# Designing a minibinder for the acyl carrier protein of Holdemania

The target is the acyl carrier protein from Holdemania.

Target sequence: MIEKILAIITEVTGQPQLTLQTDLVRDLQLNSFDVVNIIIAFENEFGIEIETREIRHIQKIKDIADYLEKLGLHD

Starting binder sequence: SKRKLKKTVKRFRRELEELKEAFRKNPELAEELREDAESLYQVAQVYIEIVKGKDQSDPEIREILEALEEIREEVFALQEDITKWLQAQ

Folding the sequences together gives this model.
């Protein structure tokens, strides 16, 4: 599953060499609109809805992985 | 798809009403609620840009865009109300 998450972000951002510890803003230089677009890509891929208030807590790729894991327990 | 966009608009409307209610009932959470509102504002704005790129001759697309813009305006108004309340403390 982690490989799929990294692949989606690589596809959206065009940036290789991503890890779970990669910071979306600091390391990838993304603005807030870029981060929201990444979240939308995950919503579409996994058929889920992410509450908008959760987005502000997503800083590293690991945070996305952790959130998807939590949703799998509720779905 | 237009069905997914309509579902998203409905979700944003629900989130906005929840924020309004939370502020009414728990104004001590004003700072946190303003941050949550900012998240909704940002996501609504991204969807506005997405929908603006679609066929505007389609009345359903125009209806979706109008609803998103209305939500964005209401979120901004809520943020202003929260800011005024915080400044009065």

All structures and binding effects described here are computed, and none has been measured.

## Trial 1: E18N and Q42E

Binder E18, on helix 1, lies near the similarly charged target E51, while Q42, on helix 2, grazes target S32 and F33. What do E18N and Q42E do together?

The modelled interface is about as good as before, so the starting design stays. N18 has no steady contact and E42 only brushes S32. Any relief from repulsion may be offset by the loss of binder R14's salt bridge to E51.

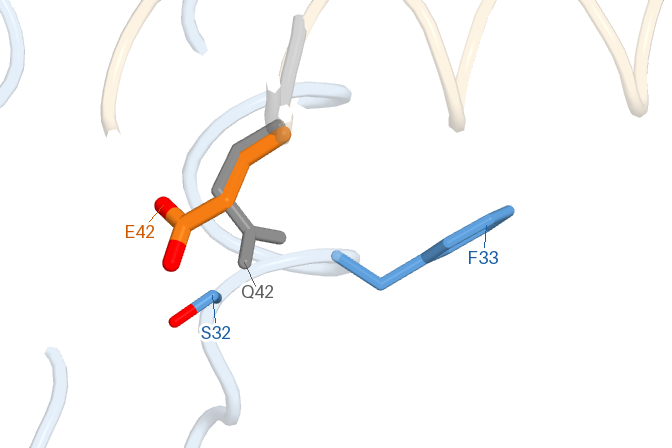
Q42E beside target S32 and F33, with the old side chain gray, the new one orange and target residues blue. Here and below, any dashes link polar atoms that lie close in one sampled model; the discussion ignores those that don't recur across predictions.

## Trial 2: E35W

Binder E35, on helix 2, rests against target R56 and forms a salt bridge with it. How does E35W fare?

It is predicted to destabilize the complex and is dropped. Tryptophan still lies against R56, but binder D36, S39 and Q45 lose their packing on target R53, T52 and F33, respectively. The bulky ring may displace the helix.

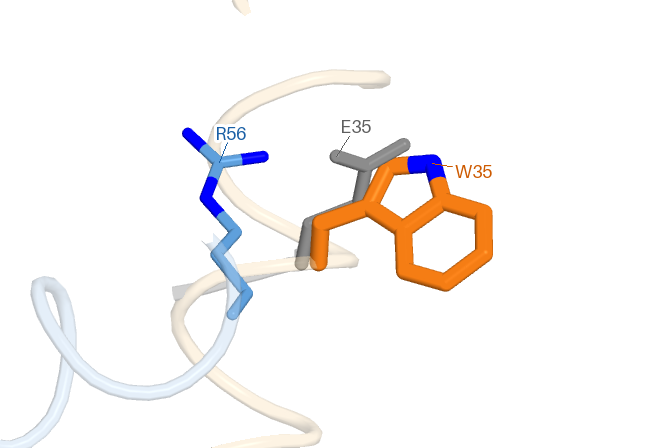
E35W beside target R56.

## Trial 3: E31K

Binder E31, on helix 2, has no steady contact with the target. Does reversing its charge with E31K matter?

The prediction hardly moves, and the mutation is not kept. Lysine finds no partner either, probably because this position is too far from the target.

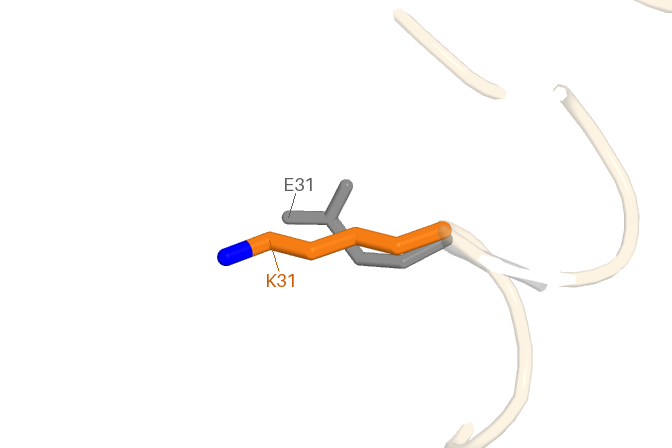
E31K, with no target residue near enough to draw.

## Trial 4: E35Y and D36Q

Binder E35 and D36 both form salt bridges with target R56, and D36 also leans on R53. What follows from E35Y with D36Q?

The modelled interface deteriorates sharply, and both are discarded. The binder can no longer be placed with confidence. Removing both acids from this basic patch may be responsible, as may the added ring.

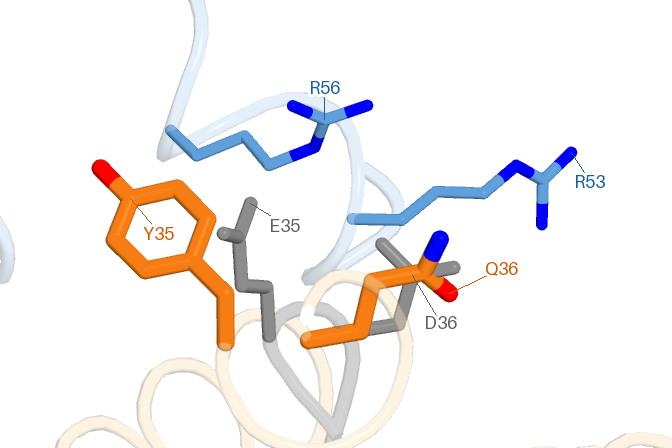
E35Y and D36Q near target R53 and R56.

## Trial 5: L40V

Binder L40, on helix 2, sits against target T52. What does the smaller side chain of L40V do here?

It is predicted to destabilize the complex, so leucine stays. Valine still reaches T52, but binder F12 loses that residue and Q45 loses target F33. Shorter and less suited to helices, valine may support the surrounding packing less well.

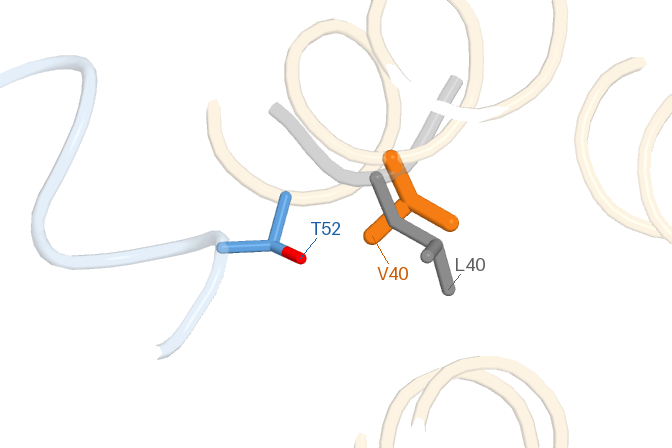
L40V beside target T52.

## Trial 6: E35R

What happens when E35R puts a positive charge in place of the binder glutamate paired with target R56?

The modelled interface holds roughly level, and E35 is retained. Arginine lies along R56 despite their like charges, while binder E49 replaces binder Q45 against target F33. This salt bridge seems dispensable, which suggests that tryptophan's problem was its shape.

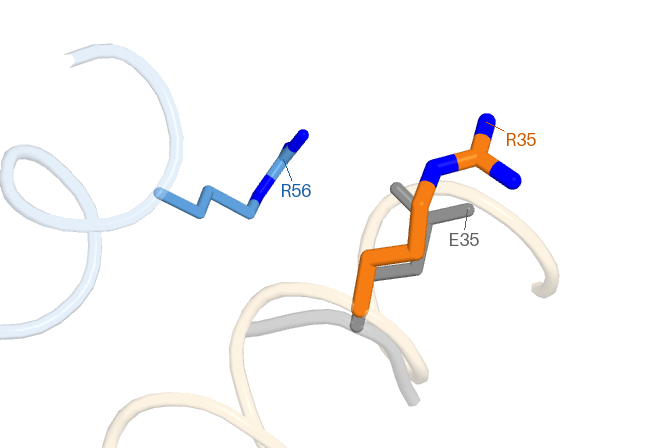
E35R beside target R56.

## Trial 7: E15D

Binder E15, on helix 1, sits near target E51, nestles against T52 and hydrogen-bonds to that threonine, backbone included. What does E15D, one carbon shorter, do?

The modelled interface deteriorates greatly, and the mutation is rejected. Aspartate scarcely reaches T52, binder F12 loses contact with it, and binder R14 parts from E51. The charge is unchanged, so reach is the likely issue.

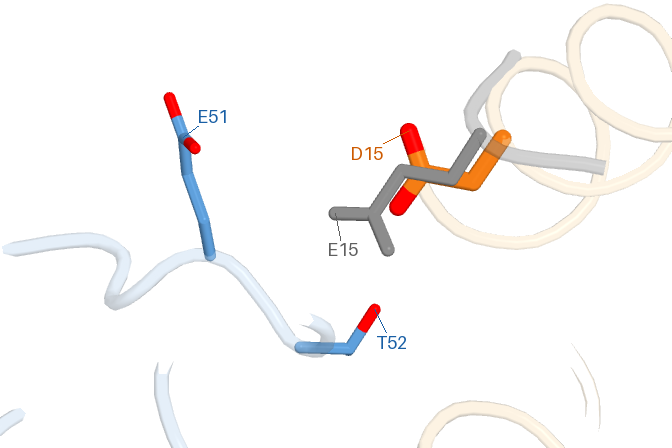
E15D beside target E51 and T52.

## Trial 8: E35K and V43E

Binder E35 pairs with target R56, and binder V43, on helix 2, fits against target V36 and T52. How do E35K and V43E fare?

Together they are predicted to destabilize the complex severely, leaving no reliable binding arrangement, and neither is kept. Since position 35 tolerates arginine, suspicion falls on burying a charge at position 43, though that mutation is not tested alone.

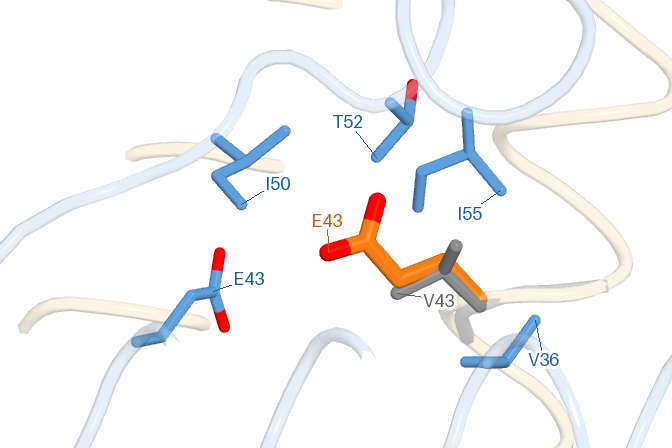
V43E, laid onto the earlier design's pose, among target V36, E43, I50, T52 and I55.

## Trial 9: Q42I

Binder Q42 makes only glancing contact with target S32 and F33. What does the hydrophobic side chain of Q42I bring?

It is predicted to stabilize the complex, and this becomes the best design so far. Isoleucine settles against both residues. A compact, nonpolar side chain probably covers the exposed phenylalanine better than a flexible amide does.

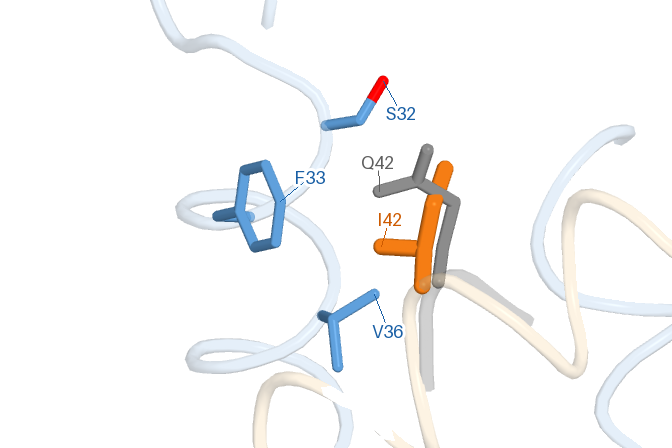
Q42I near target S32, F33 and V36.

## Trial 10: R11Q and F12M

On helix 1, binder R11 forms salt bridges with target E43 and E49, lies along E49 and hydrogen-bonds to the I50 backbone. Binder F12 touches target T52. What comes of R11Q with F12M?

The modelled interface deteriorates, and both are dropped. Glutamine merely skims target E49, I50 and E51, methionine has no steady contact, and binder R14 loses E51. Losing arginine's polar network is a plausible cause, but F12M may contribute.

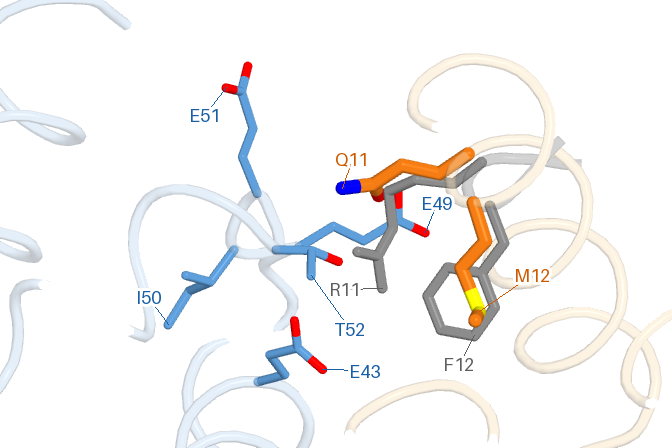
R11Q and F12M near target E43, E49, I50, E51 and T52.

## Trial 11: I42Y

Binder I42 now rests on target S32 and F33. What happens with the aromatic ring of I42Y?

A large destabilization of the complex is predicted, so isoleucine remains. Tyrosine makes no lasting contact with the target. An aromatic neighbor like F33 might seem inviting, but the long, rigid ring apparently cannot fit where isoleucine does.

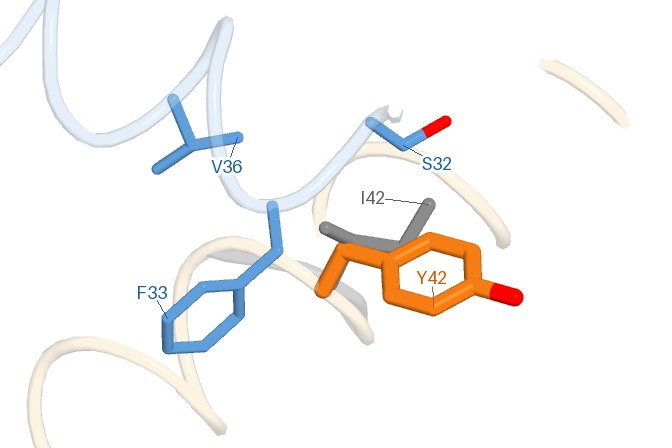
I42Y near target S32, F33 and V36.

## Trial 12: E15Q and E32N

Binder E15 contacts target E51 and T52, hydrogen-bonding to the latter, while binder E32, on helix 2, just brushes target R56. What do E15Q and E32N change?

The modelled interface deteriorates, and the pair is set aside. Q15 keeps a hydrogen bond to T52, N32 gains one to R56, and binder V46 meets target I40. However, position 15 loses its packing, and the salt bridges from binder R11 to target E43 and from R14 to target E51 disappear. Those losses may outweigh the gains.

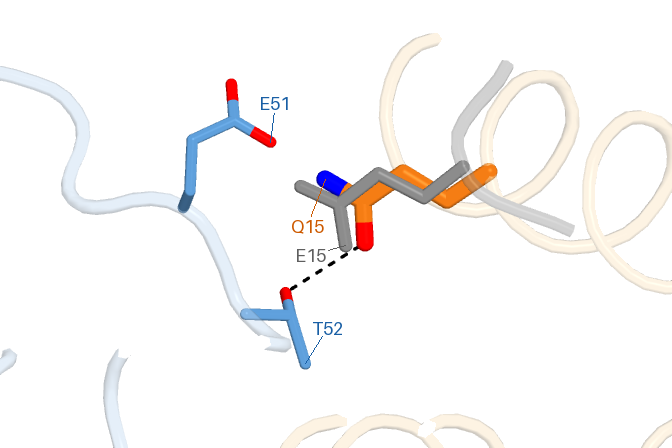
E15Q beside target E51 and T52.

## Trial 13: E15D

Binder E15 still lies against target E51 and hydrogen-bonds to T52. How does E15D behave now that I42 is present?

It is again predicted to destabilize the complex, though less dramatically, and E15 stays. Aspartate has only faint contact with T52, binder L40 loses that residue, and R14 loses target E51. Once more, length appears to matter.

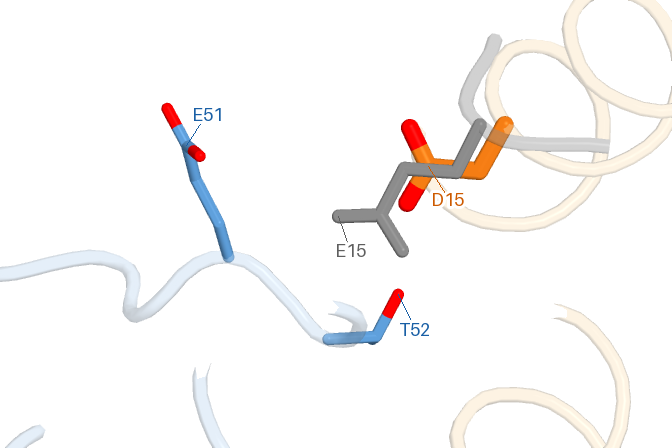
E15D near target E51 and T52.

## Trial 14: Q45A

Binder Q45, on helix 2, leans against target F33. What does trimming it with Q45A do?

The modelled interface is essentially no better or worse, and Q45 is retained. Alanine hardly reaches F33, and binder R14's salt bridge to target E51 also goes. Q45 seems to add little, though the contacts do not explain why losing that bridge costs nothing evident.

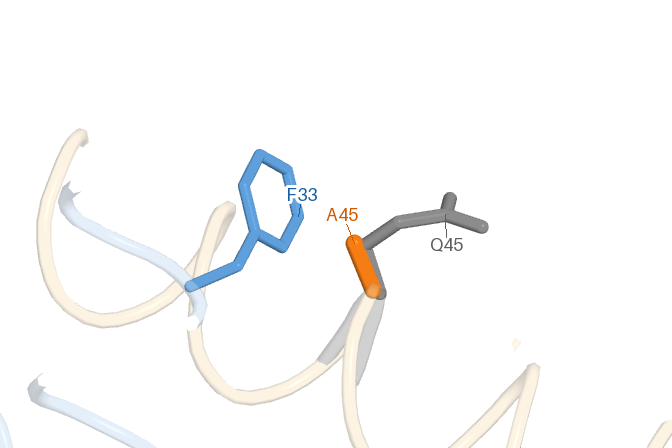
Q45A beside target F33.

## Trial 15: K4W and Y47R

Binder K4, on helix 1, hydrogen-bonds to target N44, and Y47, on helix 2, rests on target I40. What is the effect of K4W with Y47R?

The modelled interface improves, and both enter the best design so far. Tryptophan lies on target loop residues I48 and E49. Arginine keeps the I40 contact, presumably through its hydrocarbon stretch, and adds a salt bridge to target E43. Binder F12 and E15 give up some packing. Either mutation, or both, could supply the gain.

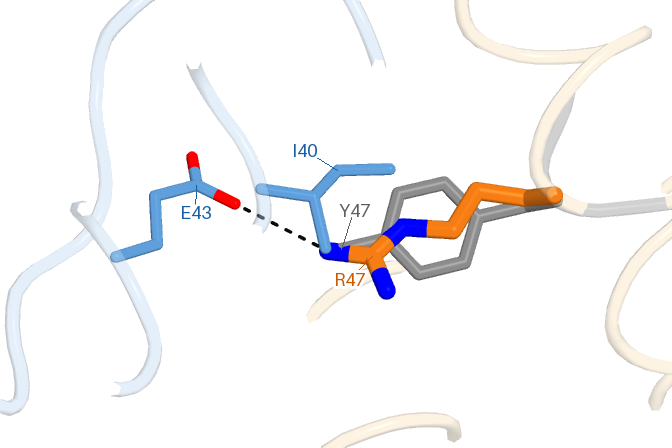
Y47R beside target I40 and E43.

## Trial 16: R11M and L40Q

Binder R11 engages target E43, E49 and the I50 backbone, while binder L40 touches target T52. How do R11M and L40Q fare?

They are predicted to destabilize the complex strongly and are discarded. Methionine still lies on E49 and glutamine on T52, but arginine's salt bridges and hydrogen bond are gone, as is binder R14's bridge. New packing elsewhere, including binder V46 on target N37, apparently cannot compensate. The blame cannot be divided between the mutations.

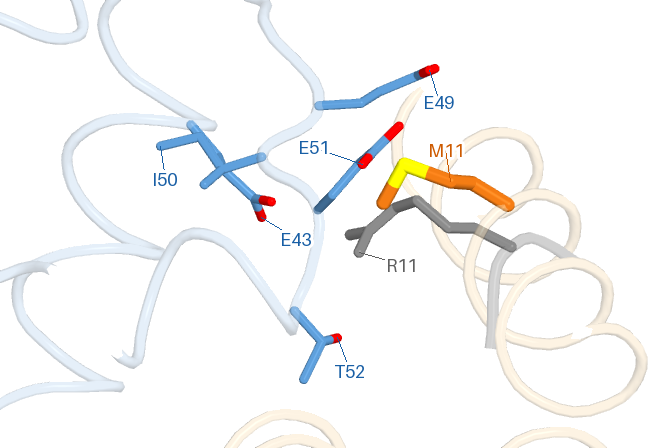
R11M near target E43, E49, I50, E51 and T52.

## Trial 17: R14K

Binder R14, on helix 1, forms a salt bridge with target E51. Is lysine, in R14K, equivalent?

The modelled interface deteriorates markedly, so R14 stays. Lysine finds no steady partner and binder E15 stops packing against target T52, although binder K7 gains a salt bridge to target E49. The bridge to E51 has vanished before without clear cost, so arginine may also matter by positioning E15.

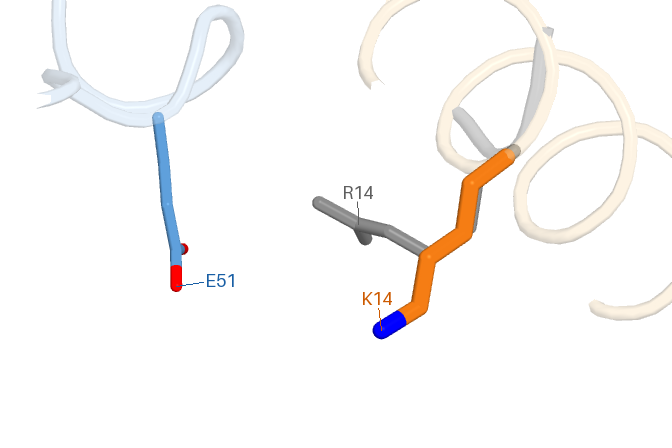
R14K near target E51.

## Trial 18: R11S

Binder R11 spans target E43, E49 and the I50 backbone. What happens when R11S alone puts a small polar residue there?

The predicted destabilization of the complex is large, and R11 is retained. Serine only grazes E49. Binder R14 loses target E51, and E15 loses its hydrogen bond to the T52 backbone, suggesting that R11 holds this stretch of helix against the target loop.

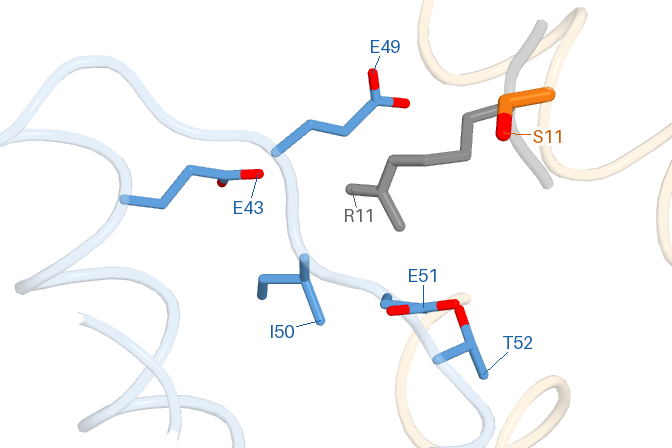
R11S near target E43, E49, I50, E51 and T52.

## What this target wants

The best design overall carries K4W, Q42I and Y47R. Its modelled interface is confidently placed and far better than the starting one.

Final binder sequence: SKRWLKKTVKRFRRELEELKEAFRKNPELAEELREDAESLYIVAQVRIEIVKGKDQSDPEIREILEALEEIREEVFALQEDITKWLQAQ

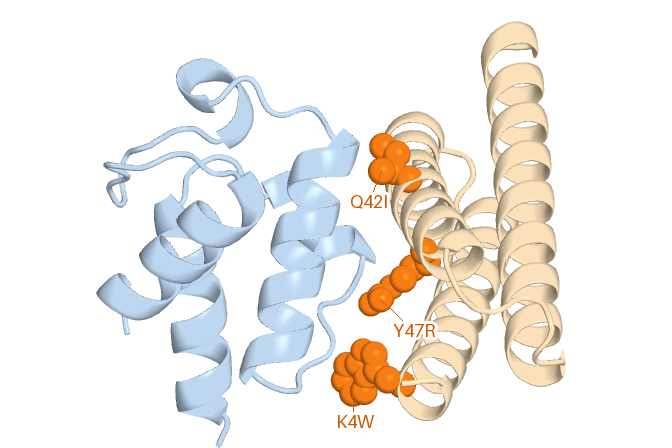
The final complex, with the target pale blue, the binder pale orange and side chains that differ from the start as orange spheres.

On binder helix 1, the predictions favor long, charged side chains: arginine at 11 for target E43, E49 and the I50 backbone, arginine at 14 for target E51, and glutamate at 15 for hydrogen bonds to target T52. Even the conservative R14K and E15D fare badly.

On helix 2, they favor aliphatic residues: leucine at 40 against target T52, isoleucine at 42 by target S32 and F33, and probably valine at 43 against target V36 and T52. Binder V46 also covers target F33 and V36, but is never varied. Tryptophan at binder position 4, on the target loop, and arginine at 47, by target I40 and E43, are favored as a pair.

Binder positions 31 and 45 look tolerant, and 35 accepts glutamate or arginine. The predictions argue against bulky rings at 35 and 42 and against shortening 11, 15 or 40. With less certainty, they also disfavor a charge at 43 and the removal of both E35 and D36 opposite target R56.